# Nanobody replacements against a PadR domain

The target is a bacterial PadR N-terminal domain-containing transcription regulator: MIIDSFKNLTESMFYVLMAFYEKETFGTEIVEFITRVSNGRVPMGPGTLYTILSKFEEGGLIIEIAVEGRKRTYQITQKGRDVFDEEIRRLDEVLETAHSLKKRVDDHKV

The starting nanobody is: QVQLVESGGGLVQAGGSLRLSCAASGRTSSILVMGWFRQAPGKERESVAAIILDNGGTHYADSVKGRFTISRDNSKNTVYLQMNSLKPEDTAVYYCAATDVSVRSWTDSNRYWGQGTQVTVSS

Modelled complex:
Amino acid sequence: MIIDSFKNLTESMFYVLMAFYEKETFGTEIVEFITRVSNGRVPMGPGTLYTILSKFEEGGLIIEIAVEGRKRTYQITQKGRDVFDEEIRRLDEVLETAHSLKKRVDDHKV
Amino acid sequence: QVQLVESGGGLVQAGGSLRLSCAASGRTSSILVMGWFRQAPGKERESVAAIILDNGGTHYADSVKGRFTISRDNSKNTVYLQMNSLKPEDTAVYYCAATDVSVRSWTDSNRYWGQGTQVTVSS
Repeated sequence: MIIDSFKNLTESMFYVLMAFYEKETFGTEIVEFITRVSNGRVPMGPGTLYTILSKFEEGGLIIEIAVEGRKRTYQITQKGRDVFDEEIRRLDEVLETAHSLKKRVDDHKV
Repeated sequence: QVQLVESGGGLVQAGGSLRLSCAASGRTSSILVMGWFRQAPGKERESVAAIILDNGGTHYADSVKGRFTISRDNSKNTVYLQMNSLKPEDTAVYYCAATDVSVRSWTDSNRYWGQGTQVTVSS
């Protein structure tokens, strides 16, 4: 079982998986996507990207579907989609908890 | 231990159509991707089309997009390649290929290969 090793994605891992959820893609295109959707807040270096891709490939979340020279194109698997969907659910729960706490605290202020 | 058997090759005039079939047998539950490569005389073998079996995701070479369609018959462990608007440049030996969960890439070194079926497109 390797689902448990992907229960709490790092922010970088989540954005990389998000790129694959949209469409098949490759290294430079992933970096461009992440830079765009995060407004440059999530830096993505080549070493970090390759490490994440390797982990996702080993975990069965993505599969290399084409190789053209140095360009390696991947697609997300159903397992990868399930991991992404579960992370969304987890983040929703975290945010809901934070909002509830903040409301309780703010409501008691004079 | 997966065996792949292709069928459906042959001679066809330019503009015509052919449908290739690939039947998988053996330990087919471990297969992650099935699809097709082709090799023309004097050329390197190239990927044509692939289908990811768990979610139906497909991939096509640019040279065949819009003309070729890959599909799977879930009840038979069979994939099909519908080849429409065939051109002389499509002439090649077509190989069915498969990967399993232990080989997580669709490459020329795929784990299982069929024997190949000749497709010849005359002008």

The target site comprises strand residues I63–V67, Q75 and I76, helix residues E57, E58, Q78, K79 and R81, and loop residues E24 and T77. Numbering is sequential along each chain, without an antibody scheme, and residues belong to the nanobody unless marked as the target's.

Nothing here rests on measurement; every structure and outcome is predicted. Each trial modifies the template, the best design so far, which changes only when a variant surpasses it.

## Trial 1: I52V+S105Y

Problem: How does I52V+S105Y, spanning CDR2 and CDR3, compare with the start?

Solution: It is far inferior by the score. I52 originally rests against target I63 and Q75, and S105 against target E64, but the variant has no reliable pose. Either the shorter valine or the bulky tyrosine could be responsible.

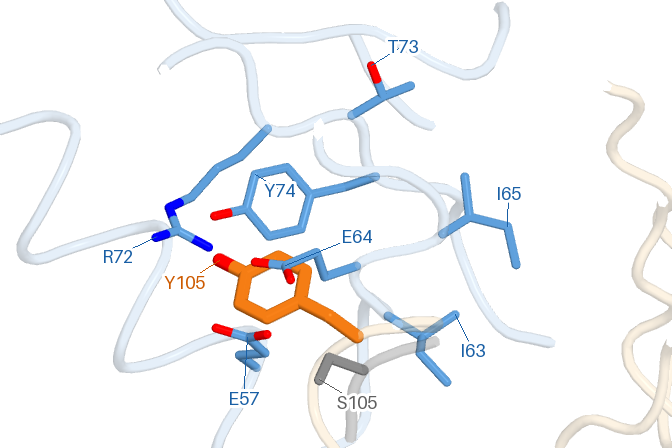
S105Y overlaid on the template's pose near target E57, I63 and E64, with the old side chain gray, the new orange and target residues blue. Dashes in these pictures mark polar contacts in a single prediction; the text counts only contacts that most of the models share.

## Trial 2: L32F

Problem: What does L32F do in CDR1?

Solution: The score marks it inferior. Phenylalanine keeps leucine's contact with target I63 and adds target T77, but N55 loses its packing against target Q78. The ring may nudge neighboring loops aside.

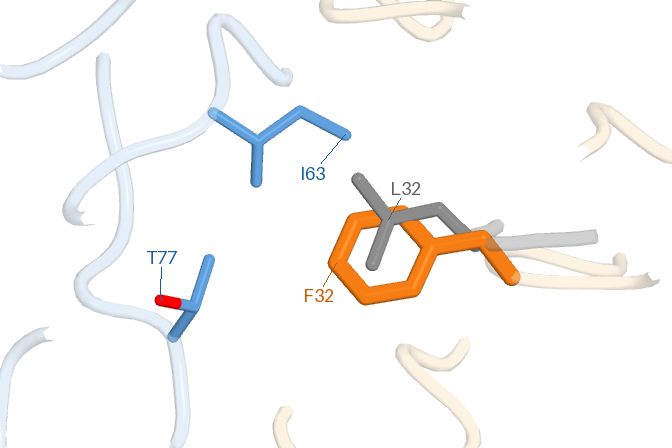
L32F beside target I63 and T77.

## Trial 3: T107I

Problem: How does T107I fare in CDR3?

Solution: It is superior by the score and becomes the template. Threonine only grazes target E64 and V67, whereas isoleucine lies along target I65, A66 and V67. Covering this nonpolar strand apparently outweighs losing D54's hydrogen bond to the target Q78 backbone.

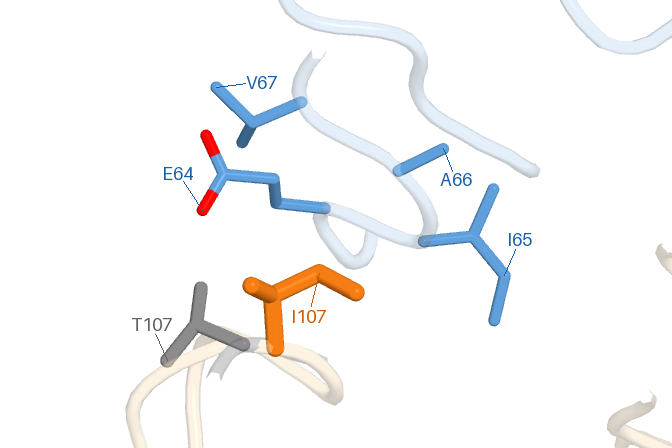
T107I beside target E64–V67.

## Trial 4: I31L

Problem: Does the isomer swap I31L matter in CDR1?

Solution: Yes, it is far inferior by the score. I31 has no lasting target contact, yet leucine leaves the pose uncertain. Contacts do not explain this.

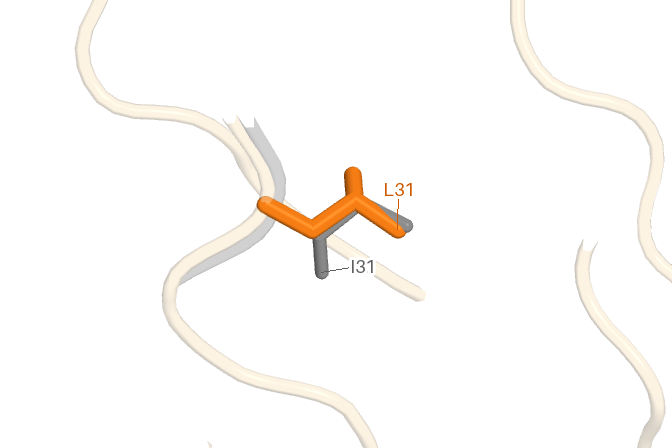
I31L overlaid on the template's pose, with no target residue nearby.

## Trial 5: R104K+S105D

Problem: What follows from R104K+S105D in CDR3?

Solution: By the score, the pair is far inferior. In the template, R104 forms a salt bridge with target E58, and S105 hydrogen-bonds to target E64. No dependable pose remains. Aspartate may repel the glutamate, though lysine could also contribute.

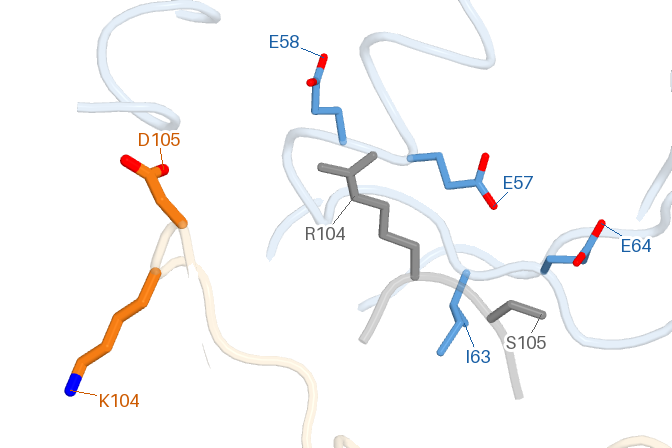
R104K+S105D overlaid on the template's pose near target E57, E58 and E64.

## Trial 6: S105E

Problem: How does S105E perform alone?

Solution: It too is far inferior by the score. Serine's hydrogen bond to target E64 gives way to an unresolved pose. A longer, negative side chain probably fits poorly beside that acid.

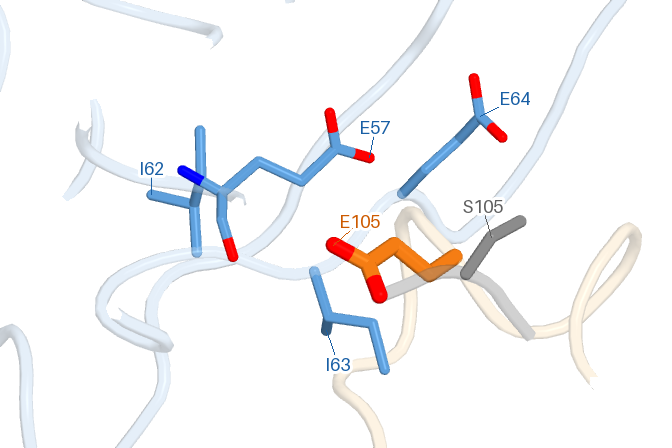
S105E overlaid on the template's pose near target E57 and E64.

## Trial 7: V33D

Problem: What is the effect of V33D in CDR1?

Solution: The result is far inferior by the score. Valine brushes target I63 and I65, while the aspartate variant finds no convincing placement. Burying a charge beside these nonpolar residues is likely costly.

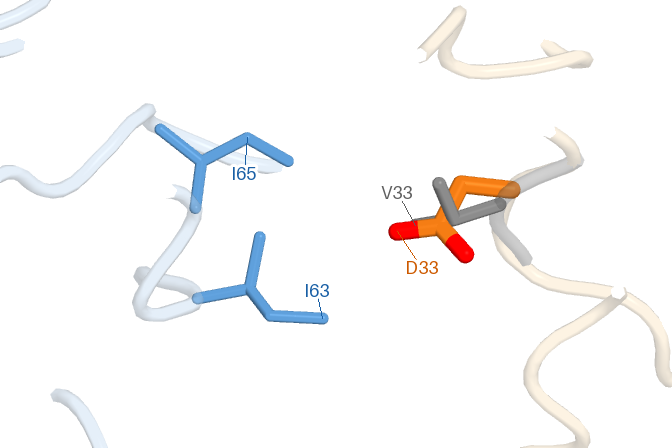
V33D overlaid on the template's pose near target I63 and I65.

## Trial 8: W106R

Problem: How does W106R compare in CDR3?

Solution: The score rates it far inferior. W106 pairs its backbone with that of target E64 and leans on target I65. With arginine the pose becomes unreliable, perhaps because a flexible, charged chain cannot replace the broad ring.

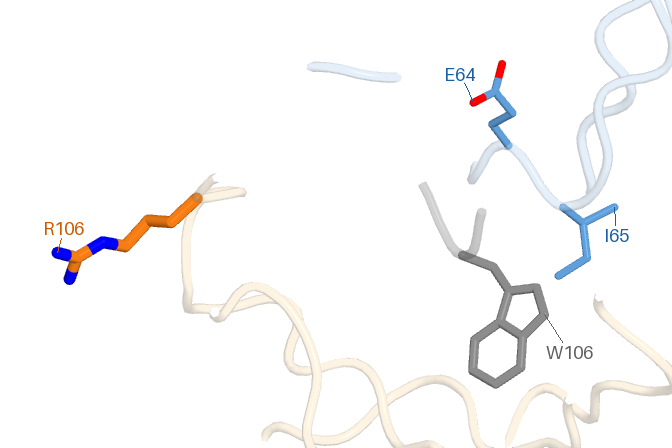
W106R overlaid on the template's pose near target E64 and I65.

## Trial 9: S105N+I107V

Problem: What does S105N+I107V do to CDR3?

Solution: This variant is inferior by the score. Asparagine preserves the hydrogen bond to target E64, and I52 gains packing on target I63. Valine, however, touches only target A66, giving up I65 and V67. That reduced coverage is a plausible cause, though not isolated.

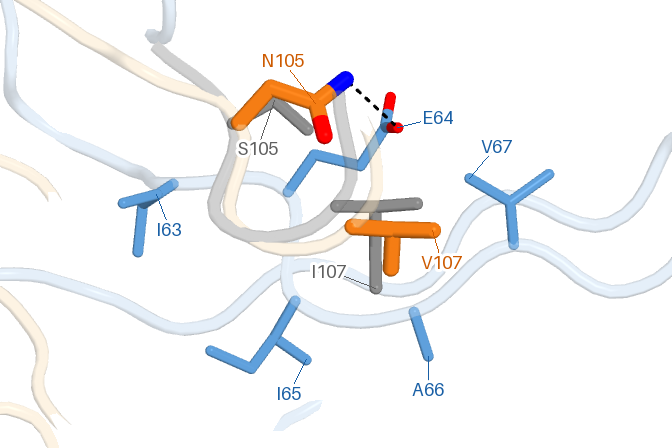
S105N+I107V beside target I63–V67.

## Trial 10: N55S+T58L

Problem: Where does N55S+T58L in CDR2 rank?

Solution: It is about level by the score, so the template stays. Serine trades asparagine's hydrogen bond to the target I76 backbone for packing on target Q78. Position 58 still bonds to target Q75 through its backbone. I52 gains contact with target I63, and D54 recovers its backbone bond to target Q78, possibly balancing the loss.

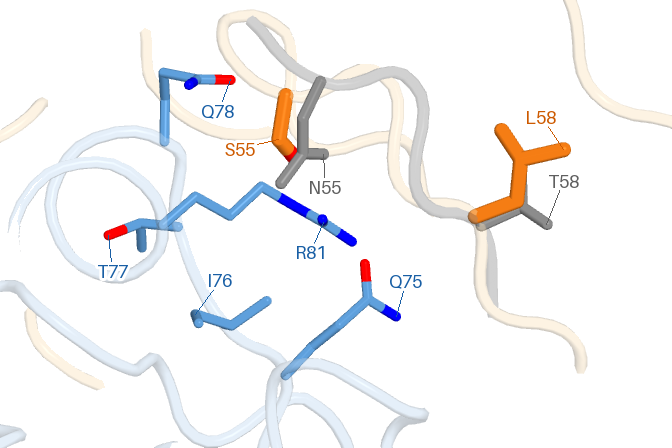
N55S+T58L beside target Q75, I76 and Q78.

## Trial 11: G57H+I107Q

Problem: How does G57H+I107Q, in CDR2 and CDR3, turn out?

Solution: By the score it is far inferior, with no trustworthy pose. Histidine may crowd the spot where glycine skims target Q75, or polar glutamine may suit target I65–V67 less well than isoleucine.

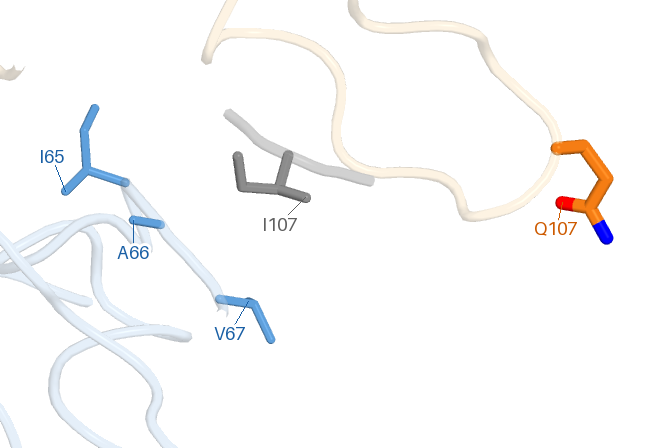
I107Q overlaid on the template's pose near target I65–V67.

## Trial 12: H59Y

Problem: What happens with H59Y in CDR2?

Solution: Tyrosine is inferior by the score. It retains packing on target I65 and A66 but loses histidine's hydrogen bond to target E24. Histidine's ring nitrogen seems better placed for that acid.

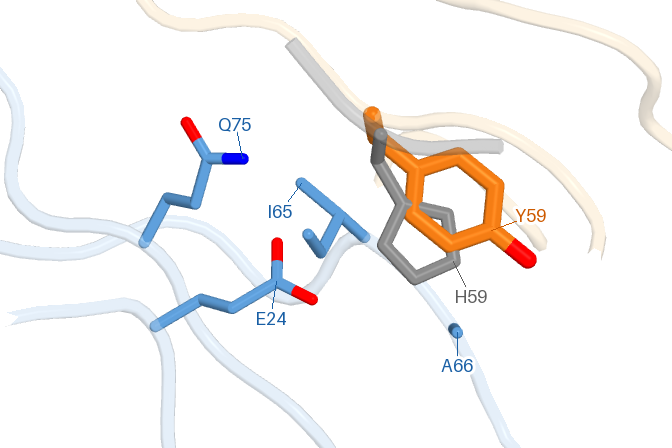
H59Y beside target E24, I65 and A66.

## Trial 13: I107M+D108N

Problem: How does I107M+D108N fare in CDR3?

Solution: The pair proves inferior by the score. Methionine still covers target I65–V67, and asparagine removes a negative charge near target E64, lightly touching it and target R72. These contacts offer no clear explanation.

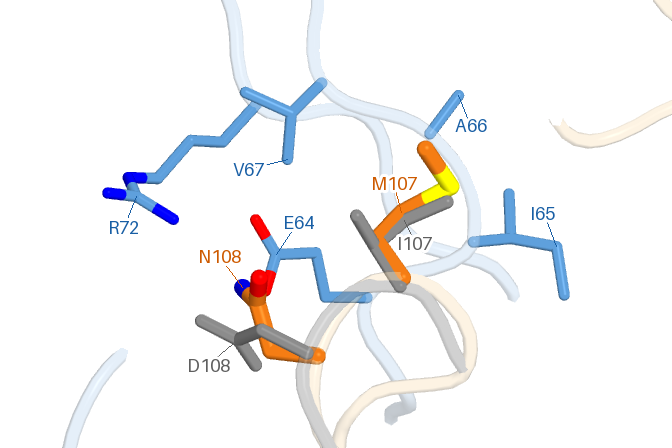
I107M+D108N beside target E64–V67 and R72.

## Trial 14: D54S

Problem: What does D54S change in CDR2?

Solution: It makes the design far inferior by the score. Aspartate sits against target Q78, which serine scarcely reaches. The size of the drop suggests that aspartate's reach or charge matters here.

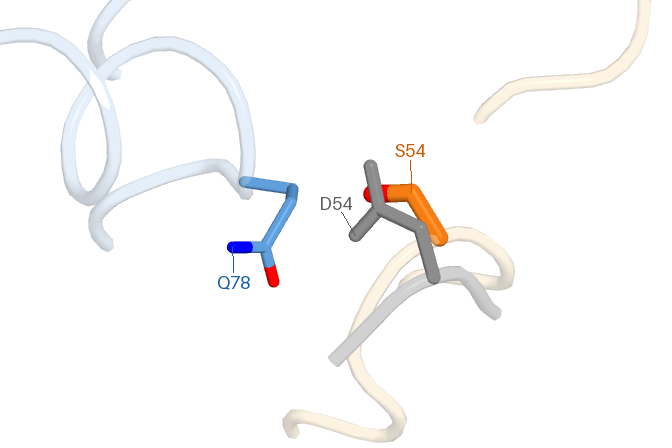
D54S beside target Q78.

## Trial 15: T99V+V103A

Problem: Where does T99V+V103A in CDR3 rank?

Solution: The score finds it superior, making it the new template. Position 99 gains a faint contact with target I63, and position 103 keeps one. Such small changes explain little; the pair may instead help shape the loop.

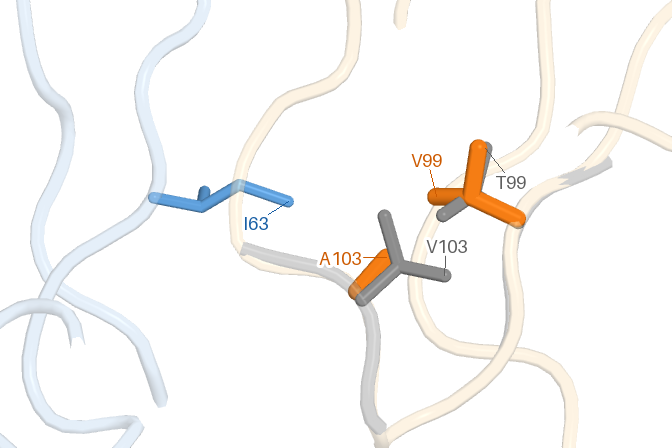
T99V+V103A beside target I63.

## Trial 16: V99A+I107F

Problem: What comes of V99A+I107F in CDR3?

Solution: It is inferior by the score. Alanine loses the light touch on target I63, while phenylalanine still covers target I65–V67. D54 regains its bond to the target Q78 backbone and D108 no longer crowds target E64, yet neither change suffices. Either replacement could be at fault.

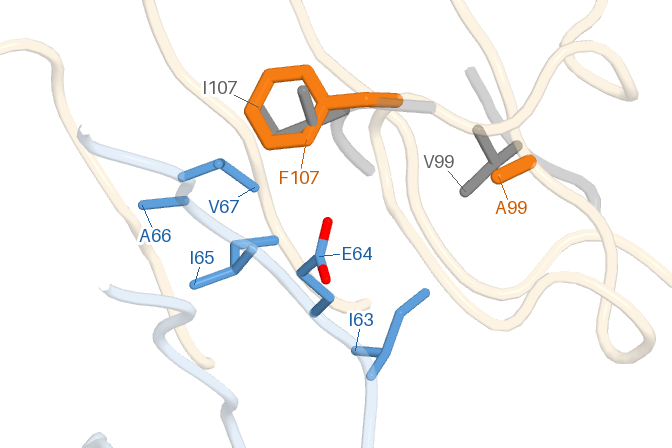
V99A+I107F beside target I63–V67.

## Trial 17: I52L+D108T

Problem: How does I52L+D108T, in CDR2 and CDR3, compare?

Solution: Superior by the score, it takes over as the template. Leucine keeps isoleucine's packing on target Q75, threonine removes the like charge near target E64, and D54 again bonds to the target Q78 backbone. Reduced repulsion may help, but trial 13 also removes that charge without an overall gain, so neither replacement earns sole credit.

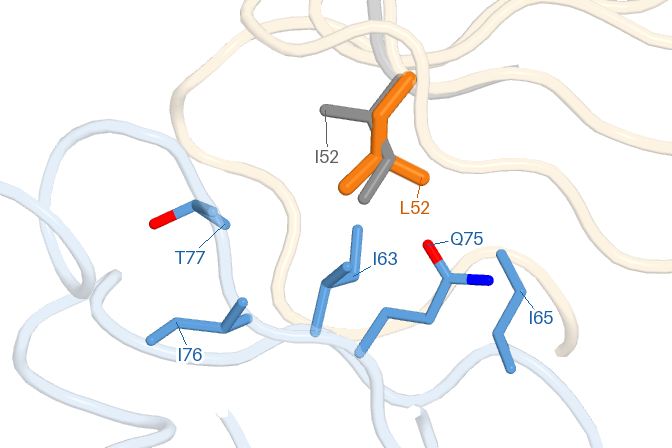
I52L beside target I63, I65 and Q75.

## Trial 18: V101I+R104K

Problem: What is the effect of V101I+R104K in CDR3?

Solution: The score is essentially unchanged, and the template stands. Position 101 makes no lasting target contact either way. Lysine loses arginine's salt bridge to target E58 and its bonds to the target E57 and E58 backbone, but still packs on both and keeps the backbone pairing with target E64. This tolerance points toward S105D as the trouble in trial 5.

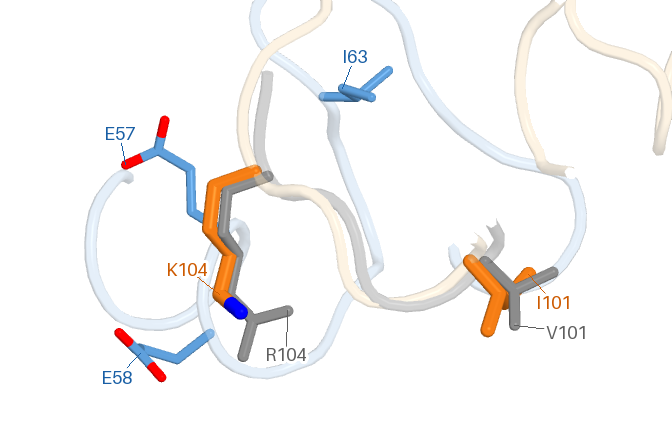
V101I+R104K beside target E57, E58 and I63.

## Trial 19: L32F

Problem: How does L32F behave on this template?

Solution: Here it is far inferior by the score. Leucine now rests on target T77, and phenylalanine leaves no credible pose. As in trial 2, the ring seems too bulky.

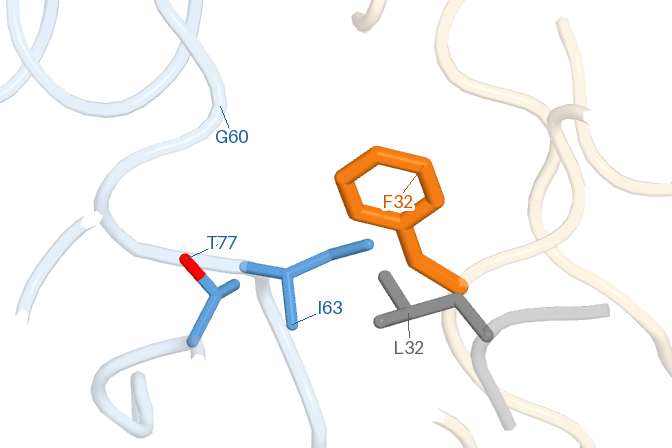
L32F overlaid on the template's pose near target G60, I63 and T77.

## The resulting design

The best design carries I52L+T99V+V103A+T107I+D108T. It is far superior to the start by the score, and its interface is predicted with confidence.

Its sequence is: QVQLVESGGGLVQAGGSLRLSCAASGRTSSILVMGWFRQAPGKERESVAAILLDNGGTHYADSVKGRFTISRDNSKNTVYLQMNSLKPEDTAVYYCAAVDVSARSWITSNRYWGQGTQVTVSS

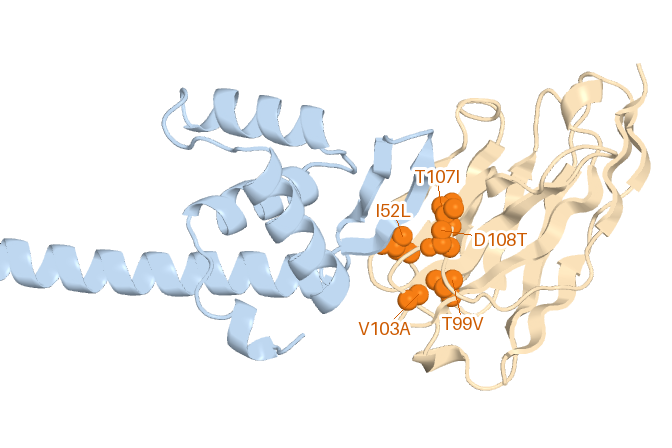
The final complex, with the target pale blue, the nanobody pale orange and replaced side chains as orange spheres.

## What this target wants

The predictions favor a CDR3 that pairs with target E64 through the backbones of positions 104 and 106. Tryptophan at 106 and isoleucine at 107 cover the nonpolar target I65–V67 stretch, with T107I the only gain traced to a single replacement. Position 104 suits a long, positive side chain near target E57 and E58, and position 105 a small, neutral hydrogen-bonding one beside target E64. V99, A103 and T108 are favored only as members of their pairs.

In CDR2, the predictions favor D54 at target Q78, H59 at target E24 and an aliphatic residue at 52 against target Q75, while positions 55 and 58 appear more tolerant. In CDR1, they favor keeping I31, L32 and V33.

They disfavor acids at 33 and 105, phenylalanine at 32, arginine at 106, serine at 54, tyrosine at 59 and even the seemingly mild leucine at 31.